# A nanobody against the tyrosine-rich face of a DUF1801 protein

A loop tyrosine, followed directly by a glycine, is the landmark of this site on a DUF1801 domain-containing protein from Bacteroidota. Further tyrosines lie on nearby strands, and a second loop carries lysines. All structures and binding outcomes described here are a model's predictions, not measurements.

Target sequence: MTSVDTYISQFPKSTQKILLTIRKIILDNSENAEEAMAYGIAAYKLNKKPLIYYAAYENHIGLYATPSGHKEFEKELSTYKQGKGSVQFPLNREIPYDLIKRIVVFRNKSLLK

Starting nanobody: QVQLQESGGGLVQAGGSLRLSCTTSGLNLDTAALSWFRQAPGEEREFVGAIMWEIDVADYADSVKGRFTISRDNAKNTFYLQMNSLKTEDTAVYYCAASLRPYSLFRTRADYWGQGTQVTVSS

Computed backbone of the complex, before any changes:
């Protein structure tokens, strides 16, 4: 059992479903991303470089795709609360899985060399 | 064991700048969330800002956004709070903090705390 499995298991079942879906999107759309825990949240790296991280909080999901990843999708993320390198997806709204997938694909391509 | 110590506090005129330092031991600055909080007399401790360095994530309170910046020097095991365009309402005891767990957006809790340093902004 990975440490990300243990991390996900602590949340309500509805939140677990969301996190497992995001996890699957990341793994399906990256080239052998390494999964681990960093900062107490789920972390994904390609060749030791950050790809994307995520976390669940009481009322939202945090996604951390580095500043360049967030800048690339700035317009589509504009309806969400954002910081430098971060975006919040409220749990009382539908999670934008297609947008998350496109962010992962972009981040994956940007790290391939 | 993890230890944090603030320095660099003092008296500064409004509009001025000040840099606070947080010297650390027992902490990996690449993998801990690094944060600053402050507490004015008679107020509850409030979040100032936090950074997760490895993924270049930063979050700042609205009241300081654009004026304050967190930075670090790994060789010195130190991270900083650069405070520009200071206002009298920035007067407080400032605390550096670090967290290895994702508490409530790092805005209310941390695993490790410094002792605090006084910043006084005069008009």
């Amino acid at each position: 059992m990975t440490s990300v499995d243990t991390y996900i298991s602590q949340f309500p079942k509805s939140t677990q479903k969301i996190l497992l879906t995001i996890r699957k999107i990341i793994l399906d759309n990256s080239e052998n991303a390494e999964e681990a825990m960093a900062y107490g949240i789920a972390a994904y790296k390609l060749n030791k470089k950050p790809l994307i991280y995520y976390a669940a909080y009481e009322n939202h999901i945090g996604l951390y795709a580095t500043p360049s990843g967030h800048k690339e999708f700035e317009k589509e993320l504009s309806t969400y609360k954002q910081g430098k390198g971060s975006v919040q997806f409220p749990l009382n709204r539908e999670i934008p899985y297609d947008l998350i997938k496109r962010i992962v694909v972009f981040r994956n391509k940007s790290l391939l060399k | 064991q993890v230890q944090l110590q603030e320095s660099g506090g003092g008296l500064v005129q409004a509009g001025g700048s000040l840099r606070l330092s947080c010297t650390t031991s027992g902490l990996n600055l690449d993998t801990a969330a690094l944060s600053w909080f402050r507490q004015a007399p008679g107020e509850e401790r409030e979040f100032v800002g936090a950074i997760m360095w490895e993924i270049d994530v930063a979050d700042y309170a609205d009241s300081v956004k654009g004026r304050f910046t967190i930075s670090r020097d790994n060789a010195k095991n130190t991270f900083y709070l650069q405070m520009n365009s200071l206002k009298t309402e920035d007067t407080a005891v400032y605390y550096c903090a670090a967290s290895l767990r994702p508490y409530s957006l790092f805005r209310t809790r941390a695993d490790y705390w410094g002792q605090g340093t006084q910043v006084t902004v005069s008009s």

Numbering runs sequentially along each chain and follows no antibody scheme. Every mutation was in the nanobody, and each variant was built on and compared with the reference, the best design up to that point. In the starting design, CDR2 spanned the target's Tyr39, Tyr53, Tyr64 and Lys84, while CDR3 met its Gly40 and Ile41.

## CDR2 and the target tyrosines

The first variant was I55D+L100V. Ile55 of CDR2 lay against target Pro50, Tyr53 and Tyr64, and Leu100 of CDR3 shared a main-chain hydrogen bond with target Gly40. Computed binding fell sharply, and no reliable complex emerged. A carboxylate probably suits that ring-lined patch poorly, although the two mutations were not separated.

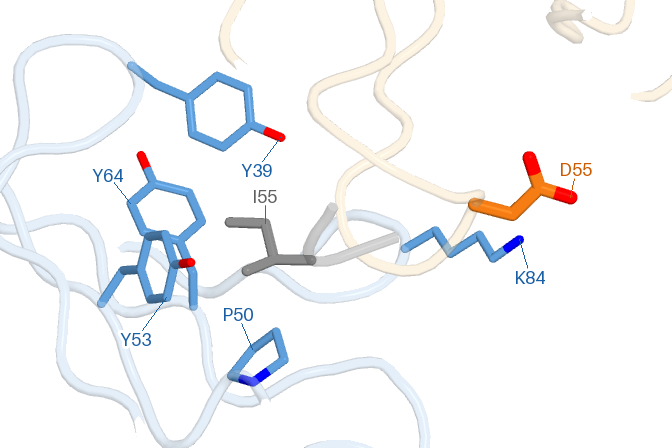
I55D overlaid on the reference pose near target Tyr39, Pro50, Tyr53 and Tyr64, with the old side chain gray, the new one orange and target residues blue. Only one of the repeated predictions is pictured each time, with dashes for its possible hydrogen bonds; only those that persist from model to model count as bonds in the text.

W53P replaced a CDR2 tryptophan that only grazed target Tyr39. It was predicted to impair binding severely, leaving the nanobody's position uncertain. So light a contact does not explain the loss; proline may have distorted the loop, or the tryptophan may have supported it.

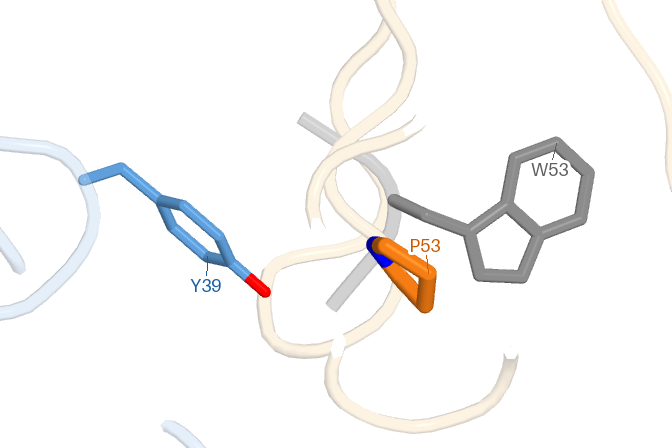
W53P beside target Tyr39.

T31K+D56I changed Thr31 of CDR1, at the edge of target Tyr39, and Asp56 of CDR2, which touched target Pro67 and formed a salt bridge with Lys84. The predicted effect was strongly negative, with no dependable docking. Isoleucine cannot pair with a lysine's charge, a plausible cause, though the added Lys31 may also have contributed.

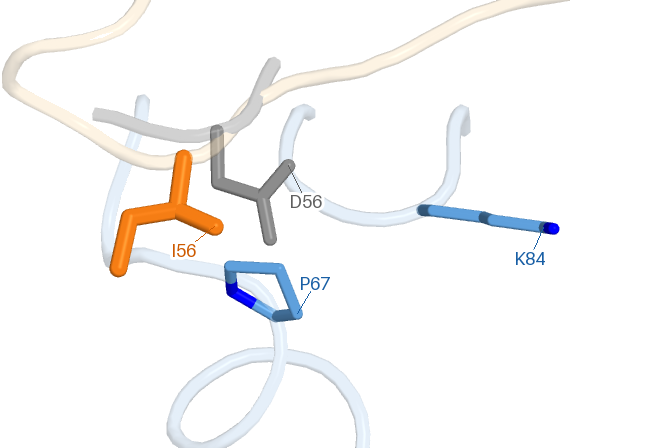
D56I with target Pro67 and Lys84.

## CDR3 and the span from CDR2 to the target strands

R101S+L105N altered CDR3, where Arg101 brushed target Tyr39 and Gly40 and Leu105 had no consistent partner. Computed binding rose greatly, and this variant became the reference. Ser101 remained peripheral, but Asn105 rested against target Gly40 and Tyr57 and hydrogen-bonded to the latter.

The nanobody also moved. Its Asp59 gained a hydrogen bond to target Tyr64, the Ala58 backbone gained one to target Ser86, and Ile55 reached target Tyr39. Backbone hydrogen bonds linking its Asp30 and Glu54 to Tyr39 were lost, as was its Met52 contact with Tyr64. A small amide beside a tyrosine hydroxyl may have anchored the new pose, but removing the bulky arginine could also have mattered.

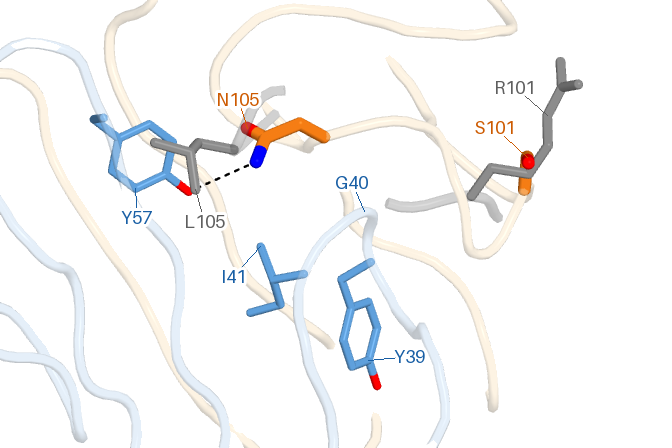
R101S+L105N near target Tyr39, Gly40, Ile41 and Tyr57, with the previous nanobody overlaid on the new pose.

In V57D+D59W, both CDR2 positions faced target Tyr64: Val57 sat against it and Gly85, and Asp59 both touched it and hydrogen-bonded to it. The pair was predicted to be very harmful, and the complex could not be modelled with confidence. Charge in a nonpolar contact, or a large ring in place of a short hydrogen-bond acceptor, could account for this.

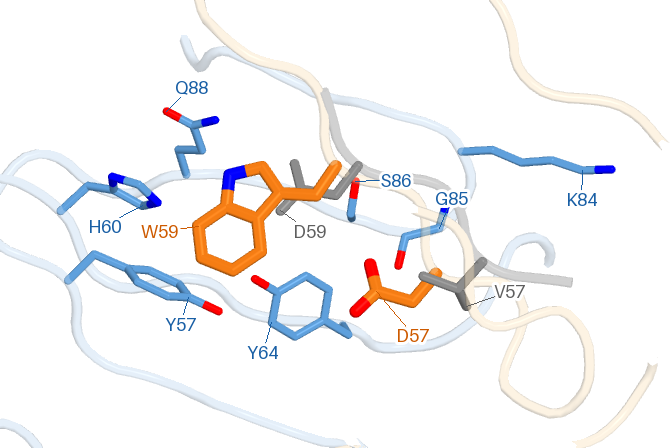
V57D+D59W overlaid on the reference pose around target Tyr57, Tyr64, Gly85 and Gln88.

A32Y+D56Y put tyrosines in place of CDR1 Ala32, which skimmed target Tyr39, and Asp56, which was salt-bridged to target Lys84. This was predicted to weaken binding greatly, and no trustworthy arrangement was found. The charge pair was necessarily removed, and crowding at position 32 may have added to the cost.

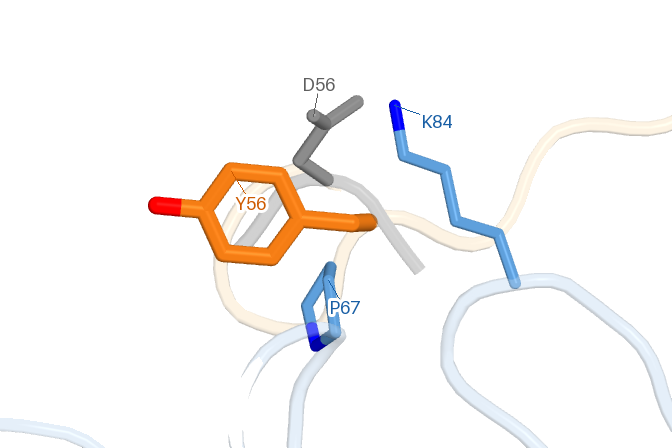
D56Y with target Pro67 and Lys84.

V57A+N105S shortened the valine against target Tyr64 and Gly85 and the asparagine bonded to target Tyr57. Computed binding went down. Both new side chains made only glancing contacts, and the nanobody's Phe106 lost a main-chain hydrogen bond with target Tyr39. Its Met52 gained contacts with target Ile41 and Tyr64, but these apparently did not make up for the shorter reach at the mutated positions.

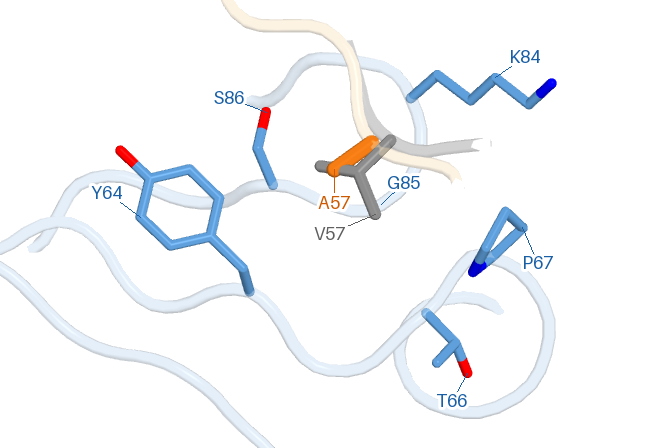
V57A among target Tyr64, Lys84, Gly85 and Ser86.

D59E+S104K lengthened the aspartate bonded to target Tyr64 and replaced a CDR3 serine lying loosely by target Tyr39 and Gly40. The predicted effect was large and negative. Glu59 made no hydrogen bond to Tyr64, Lys104 gained no firm contact, and the nanobody's Asn105 lost its bond to target Tyr57. The polar contacts may depend on exact spacing, though neither mutation can be blamed alone.

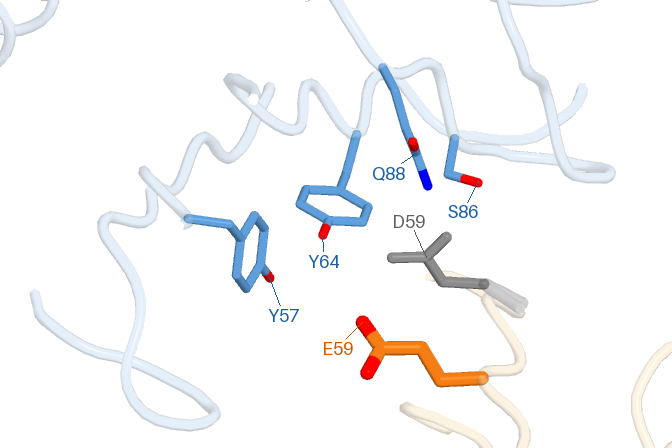
D59E near target Tyr57, Tyr64, Ser86 and Gln88.

I55E changed only the isoleucine that now nestled against target Tyr39, Pro50 and Tyr53. It was predicted to impair binding heavily and gave no convincing complex. Together with the earlier aspartate, this suggested that the patch does not repay the cost of stripping water from an acidic group.

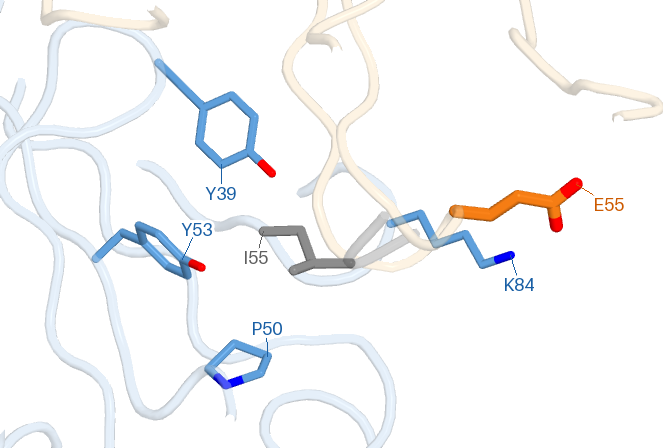
I55E overlaid on the reference pose beside target Tyr39, Pro50 and Tyr53.

## The target's Gly40 and Lys84 loops

P102G removed the ring of a CDR3 proline whose main chain hydrogen-bonded to that of target Gly40. Computed binding dropped steeply. Gly102 lost this bond, and in CDR2, Ala58 and Asp59 lost theirs to target Ser86 and Tyr64, although Glu54 gained a salt bridge with target Lys45. Glycine's flexibility may have loosened the loop enough to unsettle the wider interface.

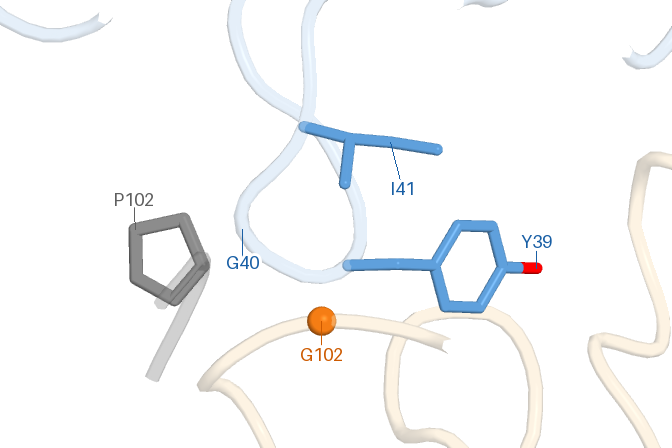
P102G near target Tyr39, Gly40 and Ile41, with the reference overlaid on the new pose.

P102L placed a branched hydrophobic residue at the same Gly40-bonded position. It was predicted to weaken binding markedly. Leu102 lay against target Tyr39 and Tyr64, and its backbone bonded to target Tyr39 and Tyr57 instead of Gly40. The pose shifted, and despite new polar contacts elsewhere, CDR2 lost its salt bridge to target Lys84 and its Val57 contact with Tyr64. Leucine seemed to favor a different seating at the expense of established contacts.

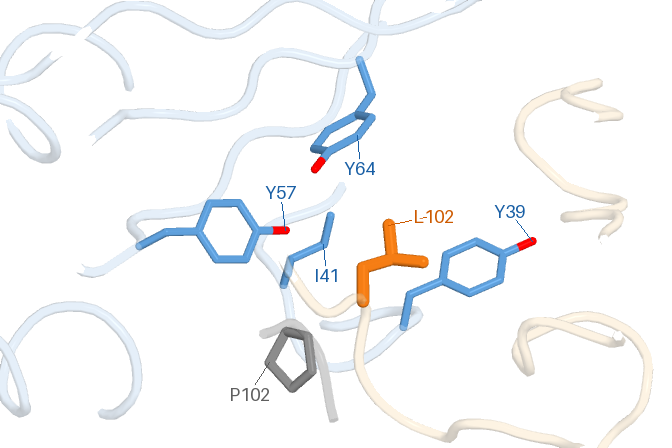
P102L among target Tyr39, Ile41, Tyr57 and Tyr64, with the reference overlaid on the new pose.

D56E added one methylene to the aspartate paired with target Lys84. Even with the charge preserved, the predicted effect was strongly negative. Glu56 touched target Pro67 and formed no salt bridge, the nanobody shifted, and its Ala58 and Asp59 lost their bonds to target Ser86 and Tyr64. Side-chain length therefore appeared to matter as well as charge.

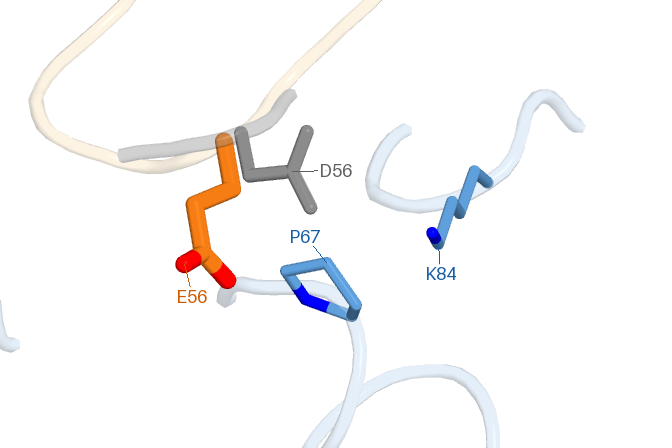
D56E with target Pro67 and Lys84.

A32G+N105S trimmed the alanine at the fringe of target Tyr39 and the asparagine that met target Gly40 and Tyr57. The combination was predicted to be highly harmful, with no well-defined binding mode. Ser105 had previously failed to bond to Tyr57, and a more flexible CDR1 may have compounded that, but N105S was never examined alone.

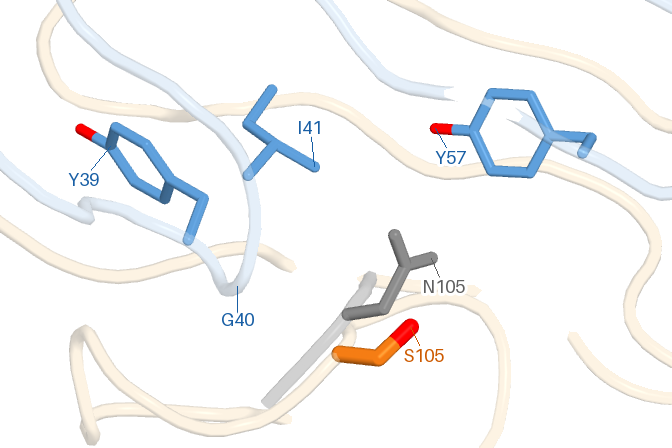
N105S near target Tyr39, Gly40, Ile41 and Tyr57.

D56E+P102L combined mutations at the nanobody's links to target Lys84 and Gly40. Computed binding went far down, and the model could not place the nanobody reliably. Each mutation had displaced the pose by itself, and neither appeared to rescue the other.

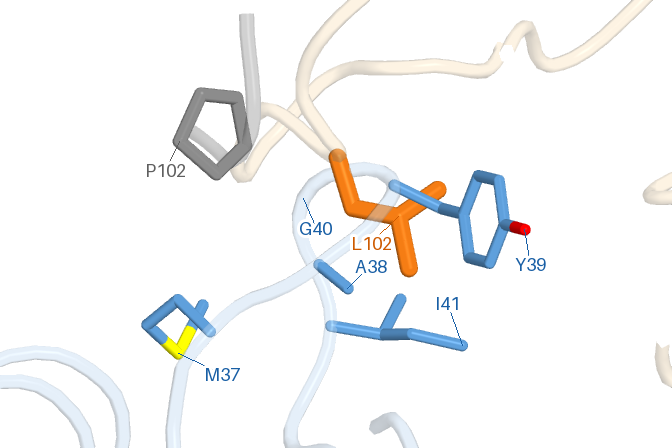
P102L overlaid on the reference pose beside target Met37, Tyr39, Gly40 and Ile41.

## The CDR1 rim and the main-chain contacts

D30E lengthened a CDR1 aspartate that had no stable target contact in the reference. It was predicted to be harmless but no improvement, and was not kept. Glu30 at most brushed target Tyr39, consistent with a position facing mainly solvent.

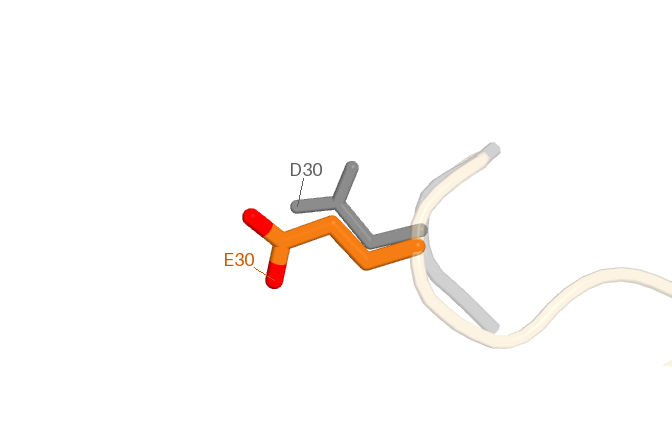
D30E, with no target residue near enough to be drawn.

P102E introduced an acid at the proline bonded to target Gly40. It was predicted to weaken binding, though less than glycine or leucine had. Glu102 kept the main-chain bond and touched target Met37, but the nanobody's Asp59 came away from target Tyr64 and its Lys65 from target Lys81. Retaining the Gly40 bond may have limited the damage; the local contacts did not explain the distant losses.

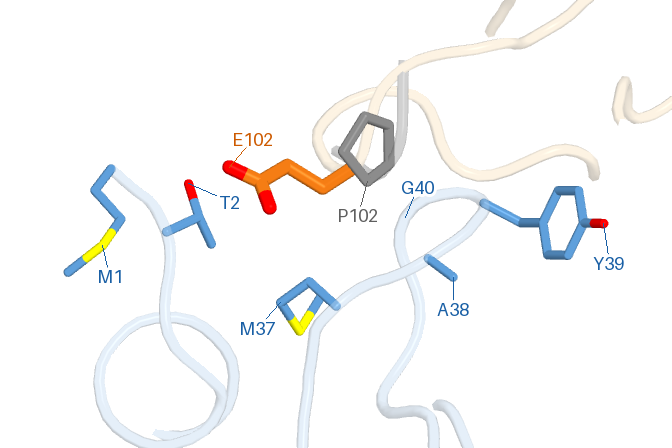
P102E near target Met37, Ala38, Tyr39 and Gly40.

A58T changed a CDR2 alanine whose backbone hydrogen-bonded to the main chain of target Lys84 and to target Ser86. It was predicted to improve binding and became the reference. Thr58 kept both bonds, leaned against Lys84 and added a side-chain hydrogen bond to its backbone. The nanobody's Asp59 also bonded to target Gln88 and its Met52 regained target Tyr64, while Phe106 lost its main-chain bond with target Tyr39. Threonine's hydroxyl and methyl probably reinforced the existing backbone pairing without disturbing it.

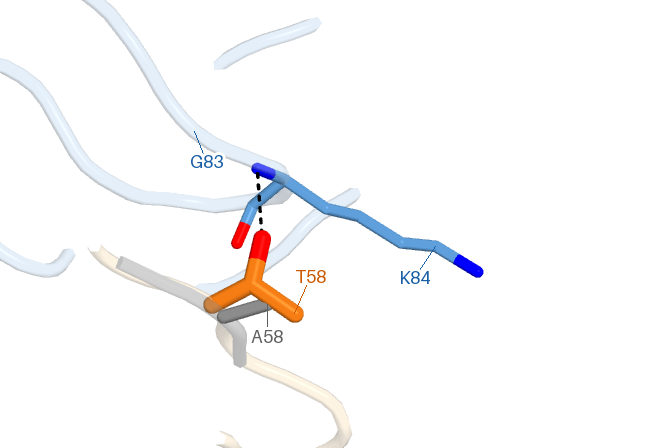
A58T beside target Gly83 and Lys84.

P102K placed a basic side chain at the proline facing target Gly40. Computed binding was essentially unchanged, and the mutation was not retained. Lys102 preserved the main-chain bond, although the nanobody's Asp59 lost its bond to target Gln88. Proline was thus not indispensable: the substitutions that kept the Gly40 bond fared better than those that lost it. Why lysine was tolerated better than glutamate was unclear, particularly as the references differed.

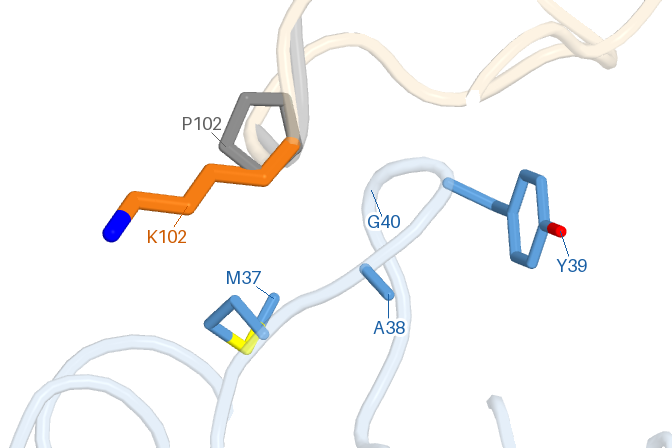
P102K near target Met37, Ala38, Tyr39 and Gly40.

## The complete interface

The best design overall carried A58T+R101S+L105N. Its interface was modelled with confidence, and its predicted binding was far stronger than that of the starting nanobody.

Final nanobody: QVQLQESGGGLVQAGGSLRLSCTTSGLNLDTAALSWFRQAPGEEREFVGAIMWEIDVTDYADSVKGRFTISRDNAKNTFYLQMNSLKTEDTAVYYCAASLSPYSNFRTRADYWGQGTQVTVSS

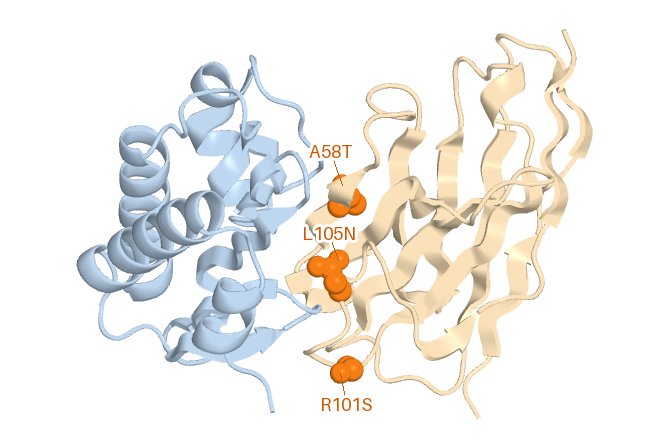
The final complex, with the target pale blue, the nanobody pale orange and side chains that differ from the start as orange spheres.

The predictions favored a CDR2 that alternates nonpolar and short polar side chains. On the nonpolar side, they supported isoleucine at 55 against target Pro50 and Tyr53 and, less directly, valine at 57 against target Tyr64 and Gly85. On the polar side, they favored aspartate at 56 for the salt bridge to target Lys84, threonine at 58 for that residue's backbone and, on evidence from paired mutations, aspartate at 59 for target Tyr64 and Gln88.

In CDR3, the preferred design had proline at 102, with lysine equally able to hold the main-chain bond to target Gly40. It also had asparagine at 105 facing target Tyr57, introduced together with serine at 101. The nanobody's Met52, Tyr103, Phe106 and Arg107, and its framework residues Tyr60, Asp62 and Lys65, added contacts but were never varied.

The predictions argued against acids at 55, proline at 53, even a conservative lengthening at 56, and glycine, leucine or glutamate at 102. More tentatively, they disfavored shrinking 57 and 105 or enlarging 59. Overall, they favored a binder that covers the target's tyrosines with nonpolar groups, places polar groups of just the needed length beside them, and keeps its main-chain bonds to target Gly40 and Lys84.